# Reading a nanobody interface with a phosphatase-like domain

The target is a beta-lactamase hydrolase-like, phosphatase-like domain-containing protein from Hyphomicrobiales, possibly represented here by a single domain.

Target sequence: MEIRSVNEDFAVAGQIAPGNVAEIASAGFKSIVCNRPDTEDGAVPHDAVEEAARAAGLEFRFLPVVSGAITQEDVKGMAAILGELPHPVLAYCRSGTRCLNLYGLVQQIKG

The site is mostly helical, with neighbouring loops and a strand near the N-terminus. The binder is a 123-residue nanobody (VHH).

Starting sequence: EVQLLESGGGEVQPGGSLRLSCAASGFTLSHYFMSWYRQAPGKQREWVSTIGPGGLIFYAESVKGRFTISRDNAKNTLYLQMSSLRAEDTAVYYCATFGYPEGLGFPEPLQYWGQGTLVTVKP

Predicted complex (target, then binder):
């Protein structure tokens, strides 16, 4: 799977499957965030990934963000989640772009 | 070649209004998040506002209710309508690209800045 680092604390990926979680844990990530709604065409239900993440000792959060429709609530919610989770965090969506923009907005509004 | 060119700065009395423009060339502005930033003398550059694909808009708390970000896609131009200006709004204002284009896969970030336009609000 392809992981794109933003910094030492945060990276993004496209859609992952439960079978990818061992690789993510071995890469040193402590947390996973799913930004993809389960209702999206091609989405793997987040519960399956969460189950694998917890079995591997990783924290998991689900914050679904609609493609092209990031809201202020999404940004506030992501900021809170990133402040709670152990780092480094891997966030995923369809391609990772939504996660990159969401993270960038979080960093922008925090100053 | 990507270019961002700000204009519309000047001197204004407190309570006054200005409209800043940022003409973009070399890319389609509406496919990207676009931001305004400002830098007052002796201060760090601070974020002012962002407009994204699909019309998502955010404002810094210090300007919320006084500034309006917008764009004209036909002119490929970003705007910042500033009203109720205060002395603390005095700064060089920059437009910049922000983030990654939505819906275009996993591209490289677009990281371009304009040269800035000076806004001075008289004491």
């Amino acid at each position: 799977m392809e992981i794109r680092s933003v910094n030492e604390d945060f990276a993004v990926a496209g859609q992952i499957a439960p079978g990818n979680v061992a690789e993510i844990a071995s890469a040193g990530f402590k947390s996973i965030v799913c930004n993809r709604p389960d209702t999206e065409d091609g989405a793997v239900p987040h519960d399956a990934v969460e189950e694998a993440a917890r079995a591997a000792g990783l924290e998991f959060r689900f914050l679904p963000v609609v493609s092209g429709a990031i809201t202020q609530e999404d940004v506030k919610g992501m900021a809170a989640i990133l402040g709670e989770l152990p780092h480094p965090v891997l966030a995923y969506c369809r391609s990772g772009t939504r996660c990159l923009n969401l993270y960038g907005l979080v960093q922008q509004i925090k100053g | 070649e990507v270019q961002l060119l700000e204009s519309g700065g000047g001197e204004v009395q407190p309570g006054g209004s200005l409209r800043l423009s940022c003409a973009a060339s070399g890319f389609t502005l509406s496919h990207y998040f676009m931001s305004w930033y400002r830098q007052a003398p002796g201060k760090q550059r601070e974020w002012v506002s962002t407009i994204g694909p699909g019309g998502l808009i955010f404002y810094a708390e210090s300007v919320k209710g006084r500034f309006t970000i917008s764009r004209d896609n036909a002119k490929n131009t970003l705007y910042l309508q500033m009203s109720s200006l205060r002395a603390e709004d005095t700064a060089v204002y920059y437009c910049a690209t922000f983030g990654y284009p939505e819906g275009l896969g996993f591209p490289e970030p677009l990281q371009y800045w304009g040269q800035g336009t000076l806004v001075t609000v008289k004491p």

All structures and binding outcomes here are computational predictions, not measurements. Numbering runs sequentially along each chain and follows no antibody scheme. Changes are always in the binder, and each variant is compared with the parent sequence, the best design up to that point.

## 1. F58Y

In CDR2, F58 rests against target Q72 and V75. What does adding a hydroxyl with F58Y do?

Result: The variant ranks lower. Y58 keeps those contacts, reaches target I109 and hydrogen-bonds to the Q72 backbone, so the contacts do not explain the drop.

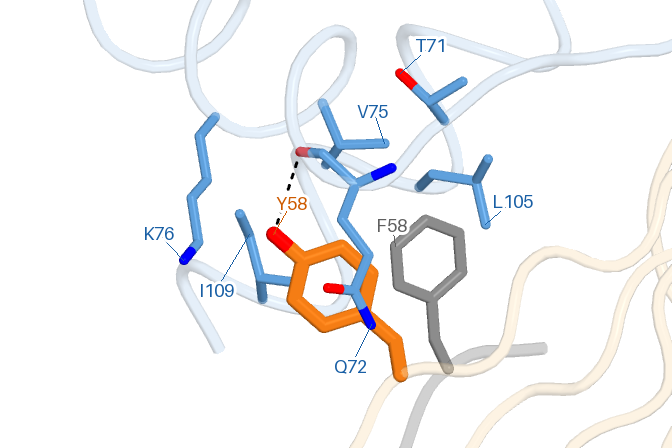
F58Y, with the old side chain gray, the new one orange and target residues, including Q72, V75 and I109, blue. Each close-up shows one of several predicted models, with close polar atoms joined by dashes; the discussion ignores those that don't recur across predictions.

## 2. G54D and G105K

G54 in CDR2 has no stable contact, while the backbone of G105 in CDR3 hydrogen-bonds to target T97. How do G54D and G105K fare together?

Result: The pair scores below the parent sequence. D54 grazes target residues 68–70, and K105 forms a salt bridge with target E2. Binder L104 takes over the T97 bond, and binder F106 exchanges target V12, S95 and G96 for E2. Neither change can be blamed alone.

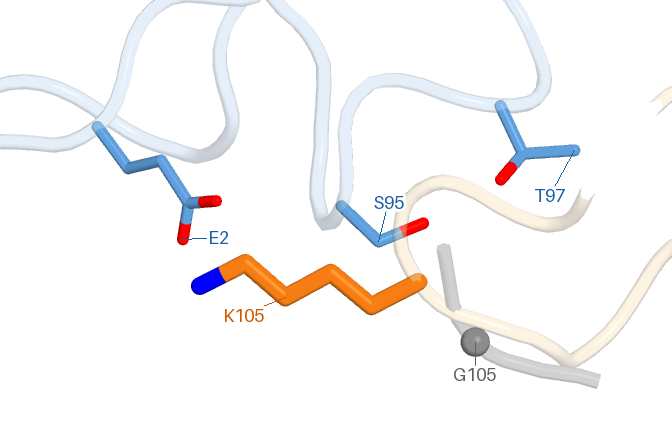
G105K beside target E2, S95 and T97.

## 3. F98H

F98 in CDR3 lies on a target helix at G104, L105 and Q108. What follows from F98H?

Result: Binding is predicted to be far weaker, and the nanobody cannot be placed reliably. A smaller, polar ring probably covers this patch less well.

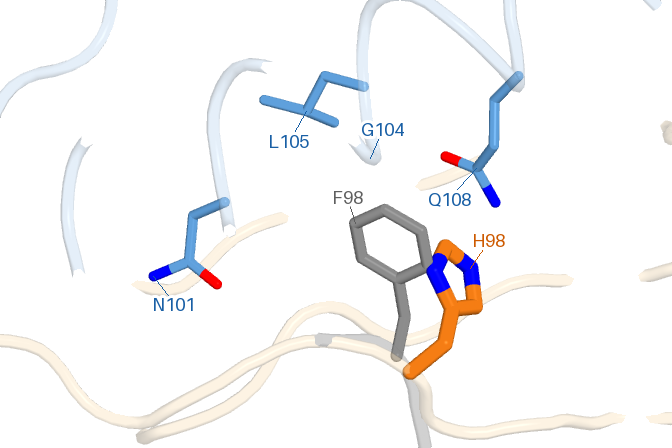
F98H near target N101, G104, L105 and Q108.

## 4. F33W

F33 in CDR1 contacts target N101 and L105. How does the larger ring of F33W compare?

Result: It ranks far worse, with no dependable binding geometry. The indole may be too bulky for the space against the helix.

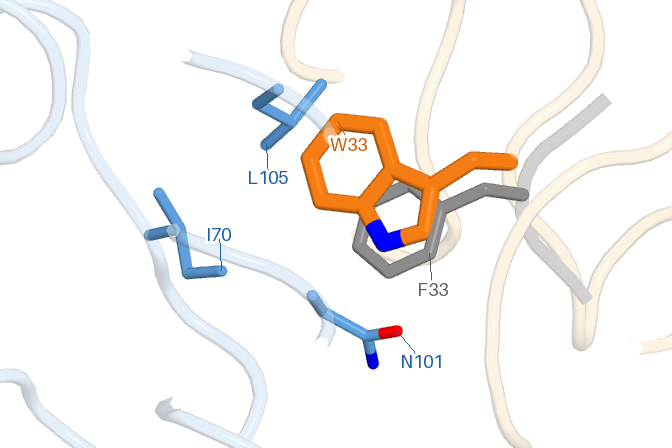
F33W with target I70, N101 and L105.

## 5. F33R

What if F33R replaces that same ring, beside target N101 and L105, with a flexible, charged side chain?

Result: This is a much poorer predicted binder, and its placement is uncertain. Burying a charge beside leucine is probably costly. Together with F33W, this suggests that both size and nonpolar character matter.

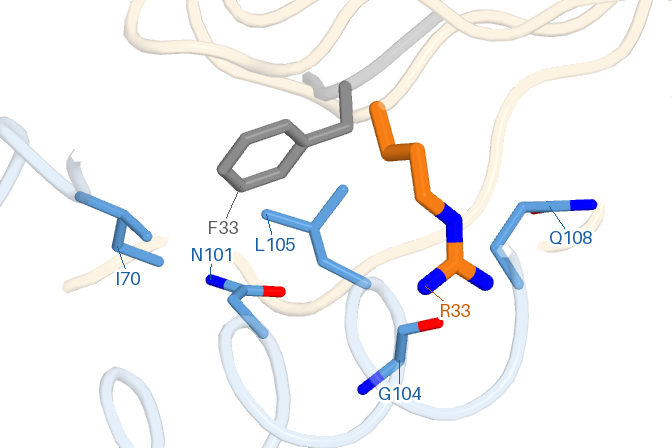
F33R near target N101, L105 and Q108.

## 6. G99A and E102F

In CDR3, G99 brushes target N101, and E102 hydrogen-bonds to the backbone of target G68. What happens with G99A plus E102F?

Result: The variant scores far below the parent sequence and yields no convincing complex. An added methyl could crowd the loop, and phenylalanine cannot make glutamate's hydrogen bond, but the effects are not separated.

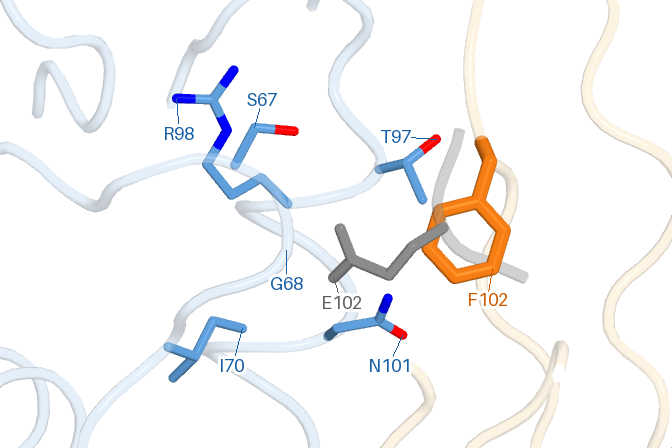
E102F, overlaid on the parent's pose, near target S67, G68 and I70.

## 7. Y100T and P109W

In CDR3, Y100 leans on target R4 and L100, and its backbone bonds to target N101. Binder P109 just reaches R4. Where does Y100T with P109W rank?

Result: It ranks lower. T100 keeps the backbone bond and contacts target T97, while W109 covers target L100 and N101. The new ring may be an imperfect substitute for the lost one, though either change could be responsible.

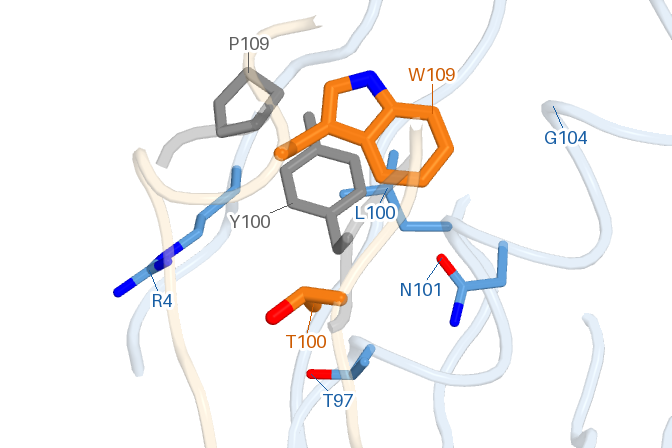
Y100T and P109W among target R4, T97, L100 and N101.

## 8. G105P

Binder G105 bonds through its backbone to target T97. What is the effect of G105P, which restricts that backbone and removes its amide hydrogen?

Result: The variant is predicted to bind more tightly and becomes the parent sequence. P105 lightly touches target S95, binder L104 bonds to T97, and binder F106 leaves target V12, S95 and G96 for E2. Variant 2 shares these neighbouring shifts, so the gain may come instead from proline steadying the loop.

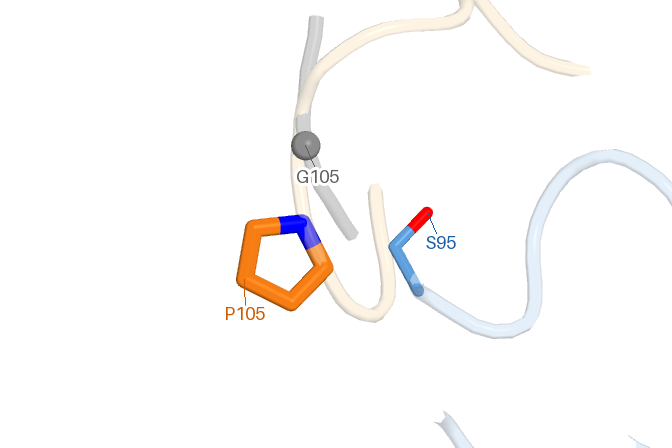
G105P next to target S95.

## 9. F98N and P105L

Binder F98 covers target G104, L105 and Q108, and binder P105 skims target S95. How does F98N combined with P105L perform?

Result: It ranks far lower, without a reliable docking arrangement. Losing the nonpolar ring is a plausible cause, given F98H, but removing proline may contribute.

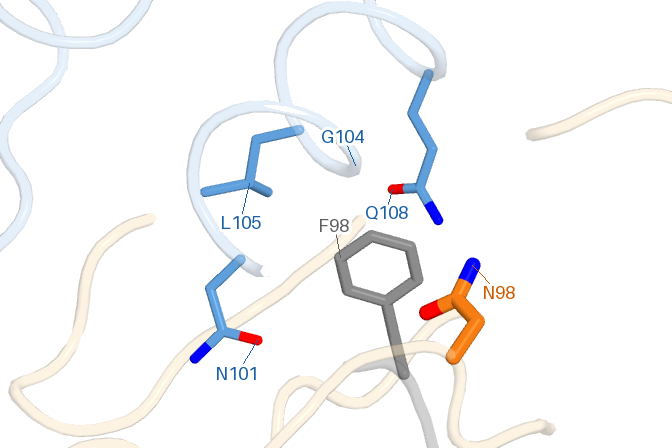
F98N facing target N101, G104, L105 and Q108.

## 10. F98L

F98L keeps a nonpolar side chain where the ring meets target G104, L105 and Q108. What is the outcome?

Result: The variant is a far poorer predicted binder. L98 retains only a glancing contact with target Q108. Hydrophobicity alone seems insufficient, and the position probably needs phenylalanine's reach and flat face.

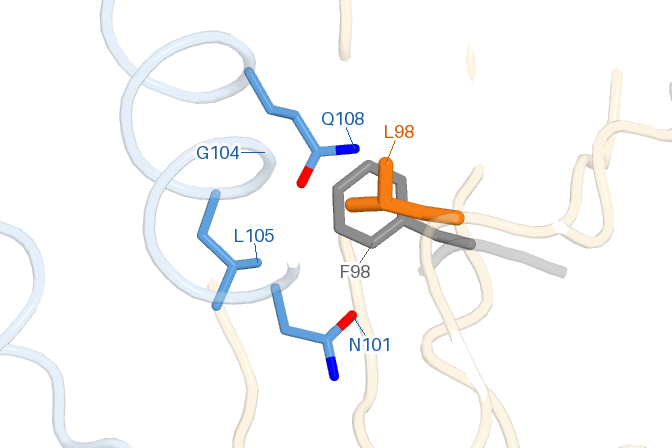
F98L alongside target N101, G104, L105 and Q108.

## 11. S35H

S35 in CDR1 hydrogen-bonds to target Q108. Histidine can also form hydrogen bonds, so how does S35H compare?

Result: It scores far below the parent sequence, and no trustworthy complex emerges. Binder Y37, W47 and T50 also surround Q108, probably leaving too little room for a ring.

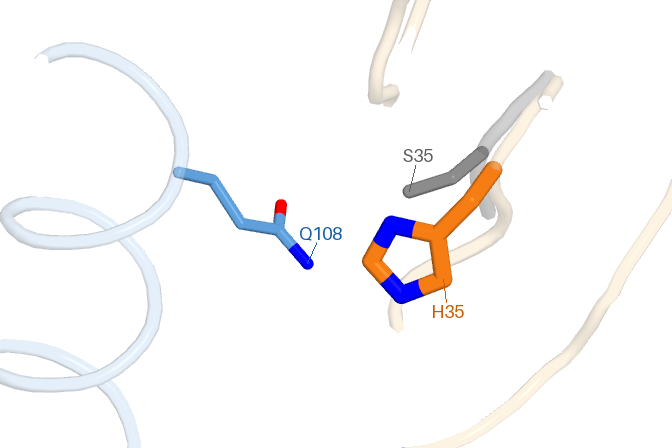
S35H beside target Q108.

## 12. L29I

L29 in CDR1 makes no consistent contact with the target. What does its isomer bring in L29I?

Result: The ranking is essentially unchanged, and the parent sequence stays. I29 also lacks a stable contact, as fits a conservative swap outside the interface.

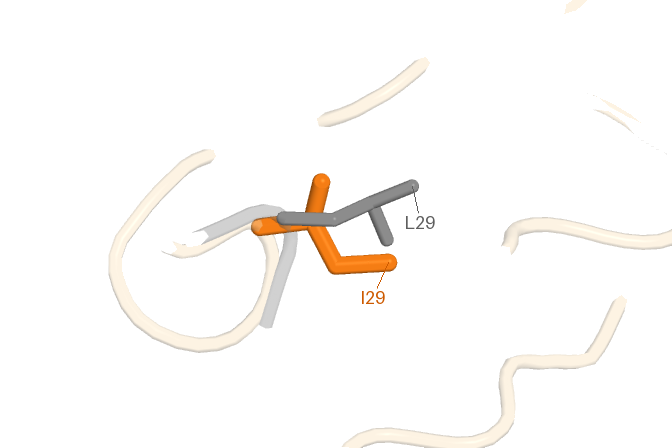
L29I, with no target residue near enough to show.

## 13. L29I and F58L

Binder L29 lies off the interface, while F58 in the current parent sequence contacts target Q72, V75 and I109. What comes of pairing L29I with F58L?

Result: The variant ranks higher, and both changes carry forward. I29 still has no steady contact, L58 keeps target Q72 and V75, and binder L56 trades target I70 for L105. Since L29I alone is neutral, F58L probably supplies the gain, perhaps because leucine fits this helix better than an aromatic ring.

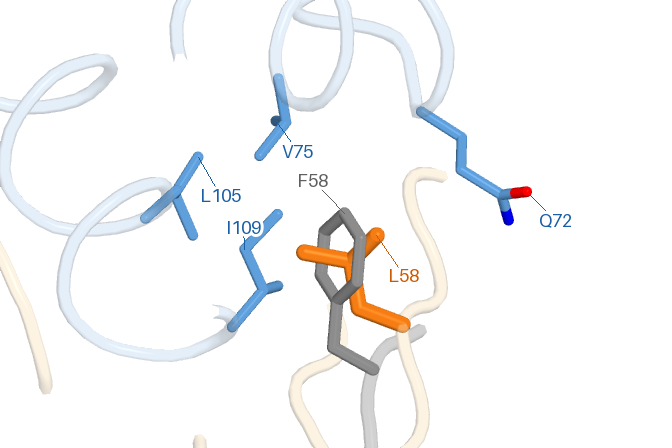
F58L with target Q72, V75, L105 and I109.

## 14. T50H and P53T

In CDR2, T50 hydrogen-bonds to target Q108, and P53 grazes target G68. How do T50H and P53T affect the ranking?

Result: Together they rank far worse. H50 presses against target L105 and Q108, and T53 bonds to the G68 backbone. However, binder positions 35, 47 and 50 lose their hydrogen bonds to Q108, and binder F33 loses target N101. Disruption around Q108 is the likely cause, although neither change is isolated.

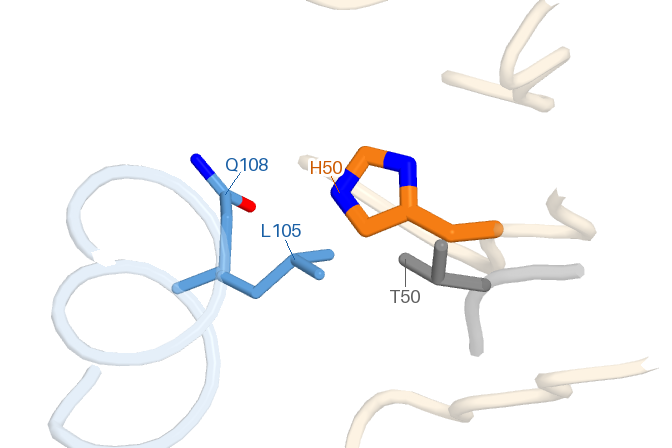
T50H near target L105 and Q108.

## 15. Y100F

Binder Y100 now sits against target L100 and N101, with a backbone bond to the latter. What happens when Y100F removes its hydroxyl?

Result: The variant scores about level with the parent sequence and is not kept. F100 makes the same contacts, suggesting that the hydroxyl adds little.

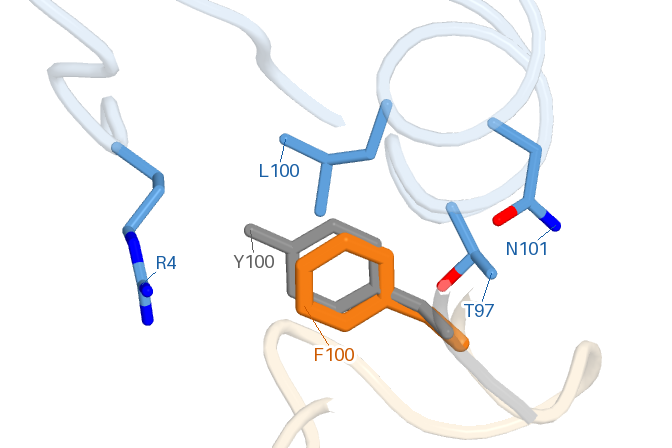
Y100F among target R4, T97, L100 and N101.

## 16. T50Y

Binder T50 hydrogen-bonds to target Q108. How does T50Y, which carries its hydroxyl on a ring, fare?

Result: It is predicted to bind much more weakly, with no well-defined placement. Tyrosine probably overfills the space around Q108 and puts its hydroxyl out of position.

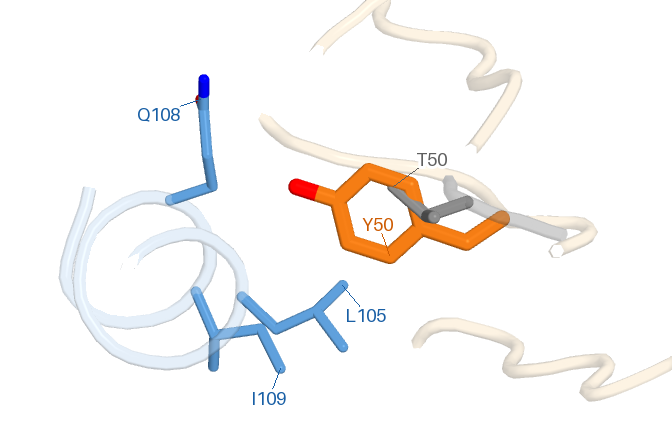
T50Y beside target L105, Q108 and I109.

## 17. T50E and E102Y

Binder T50 bonds to target Q108, and binder E102 to the backbone of target G68. What do T50E and E102Y do together?

Result: The variant ranks far lower, and its binding geometry is unresolved. A longer, charged residue may disturb the Q108 network, in line with the other variants at position 50, but E102Y may also matter.

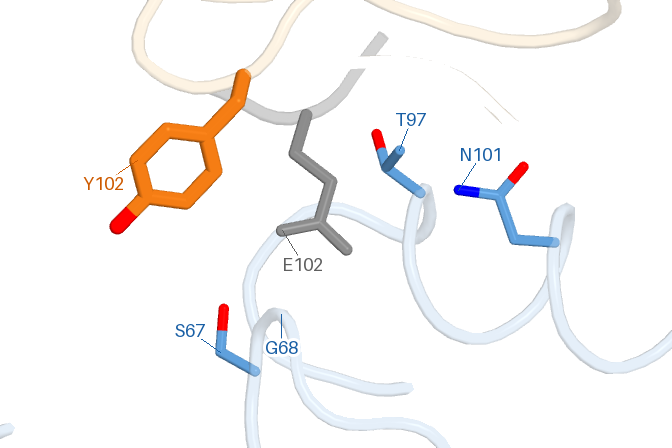
E102Y, overlaid on the parent's pose, near target S67, G68, T97 and N101.

## 18. F106L

F106 in CDR3 lies against target E2 and R4, and its backbone bonds to R4. Where does F106L place?

Result: It ranks about the same and is not carried forward. L106 contacts target R4, G96, T97 and L100, while binder E102 loses its bond to target G68. The new packing may offset what is lost.

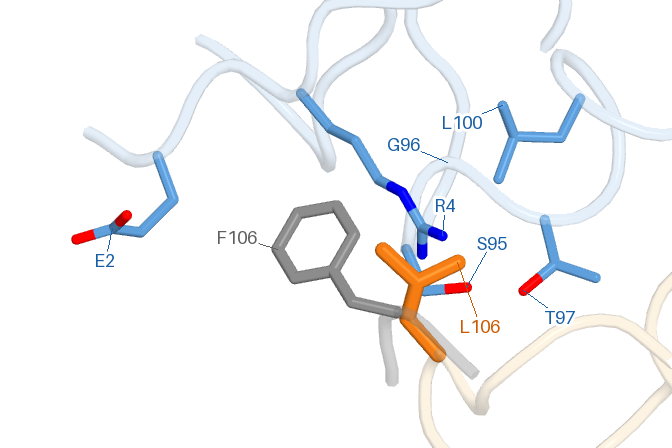
F106L with target E2, R4, G96, T97 and L100.

## 19. G55D

G55 in CDR2 has no lasting target contact. What does a negative charge do in G55D?

Result: Predicted binding is about equal, so the parent sequence stands. D55 finds no steady partner on the target either, and its charge probably faces solvent.

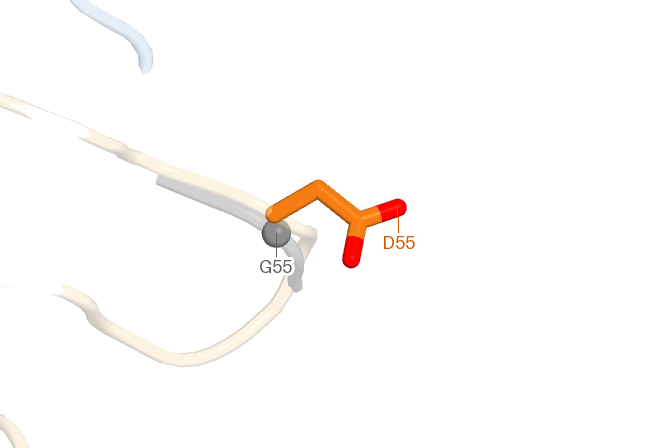
G55D, with no target residue close enough to draw.

## The final design

Variant 13 is the best overall, carrying L29I, F58L and G105P. It ranks far above the starting design, and its interface is predicted with confidence.

Final sequence: EVQLLESGGGEVQPGGSLRLSCAASGFTISHYFMSWYRQAPGKQREWVSTIGPGGLILYAESVKGRFTISRDNAKNTLYLQMSSLRAEDTAVYYCATFGYPEGLPFPEPLQYWGQGTLVTVKP

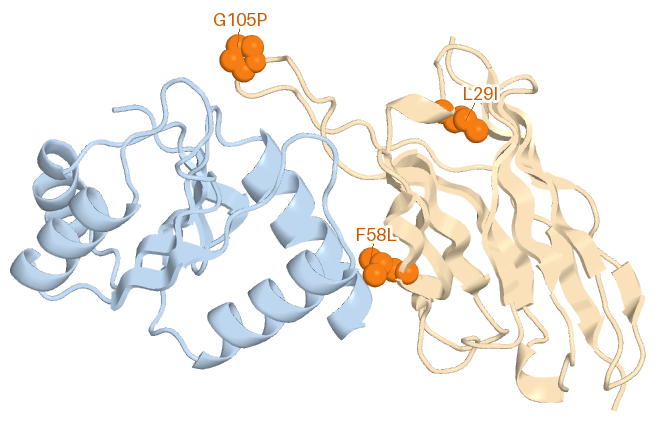
The final complex, with the target pale blue, the binder pale orange and side chains that differ from the start as orange spheres.

## What this target wants from a binder

The predictions favor a close fit around the target helix bearing N101, L105 and Q108. Binder S35, Y37, W47 and T50 hydrogen-bond to Q108, with small hydroxyl-bearing residues preferred at 35 and 50. Beside them, phenylalanine at binder positions 33 and 98 outranks every alternative tried.

Against target Q72 and V75, leucine appears preferable to an aromatic ring at binder position 58. In CDR3, proline is favored at 105, within a loop whose backbone bonds to target N101, T97 and R4. There is more latitude at binder positions 100 (tyrosine or phenylalanine) and 106 (phenylalanine or leucine), and off the interface at 29 and 55.

The predictions argue against bulky residues around target Q108, a larger or charged residue at binder position 33, and a smaller or polar one at 98. They also caution against trusting a new hydrogen bond or salt bridge on its own, since variants that gain one can still rank lower.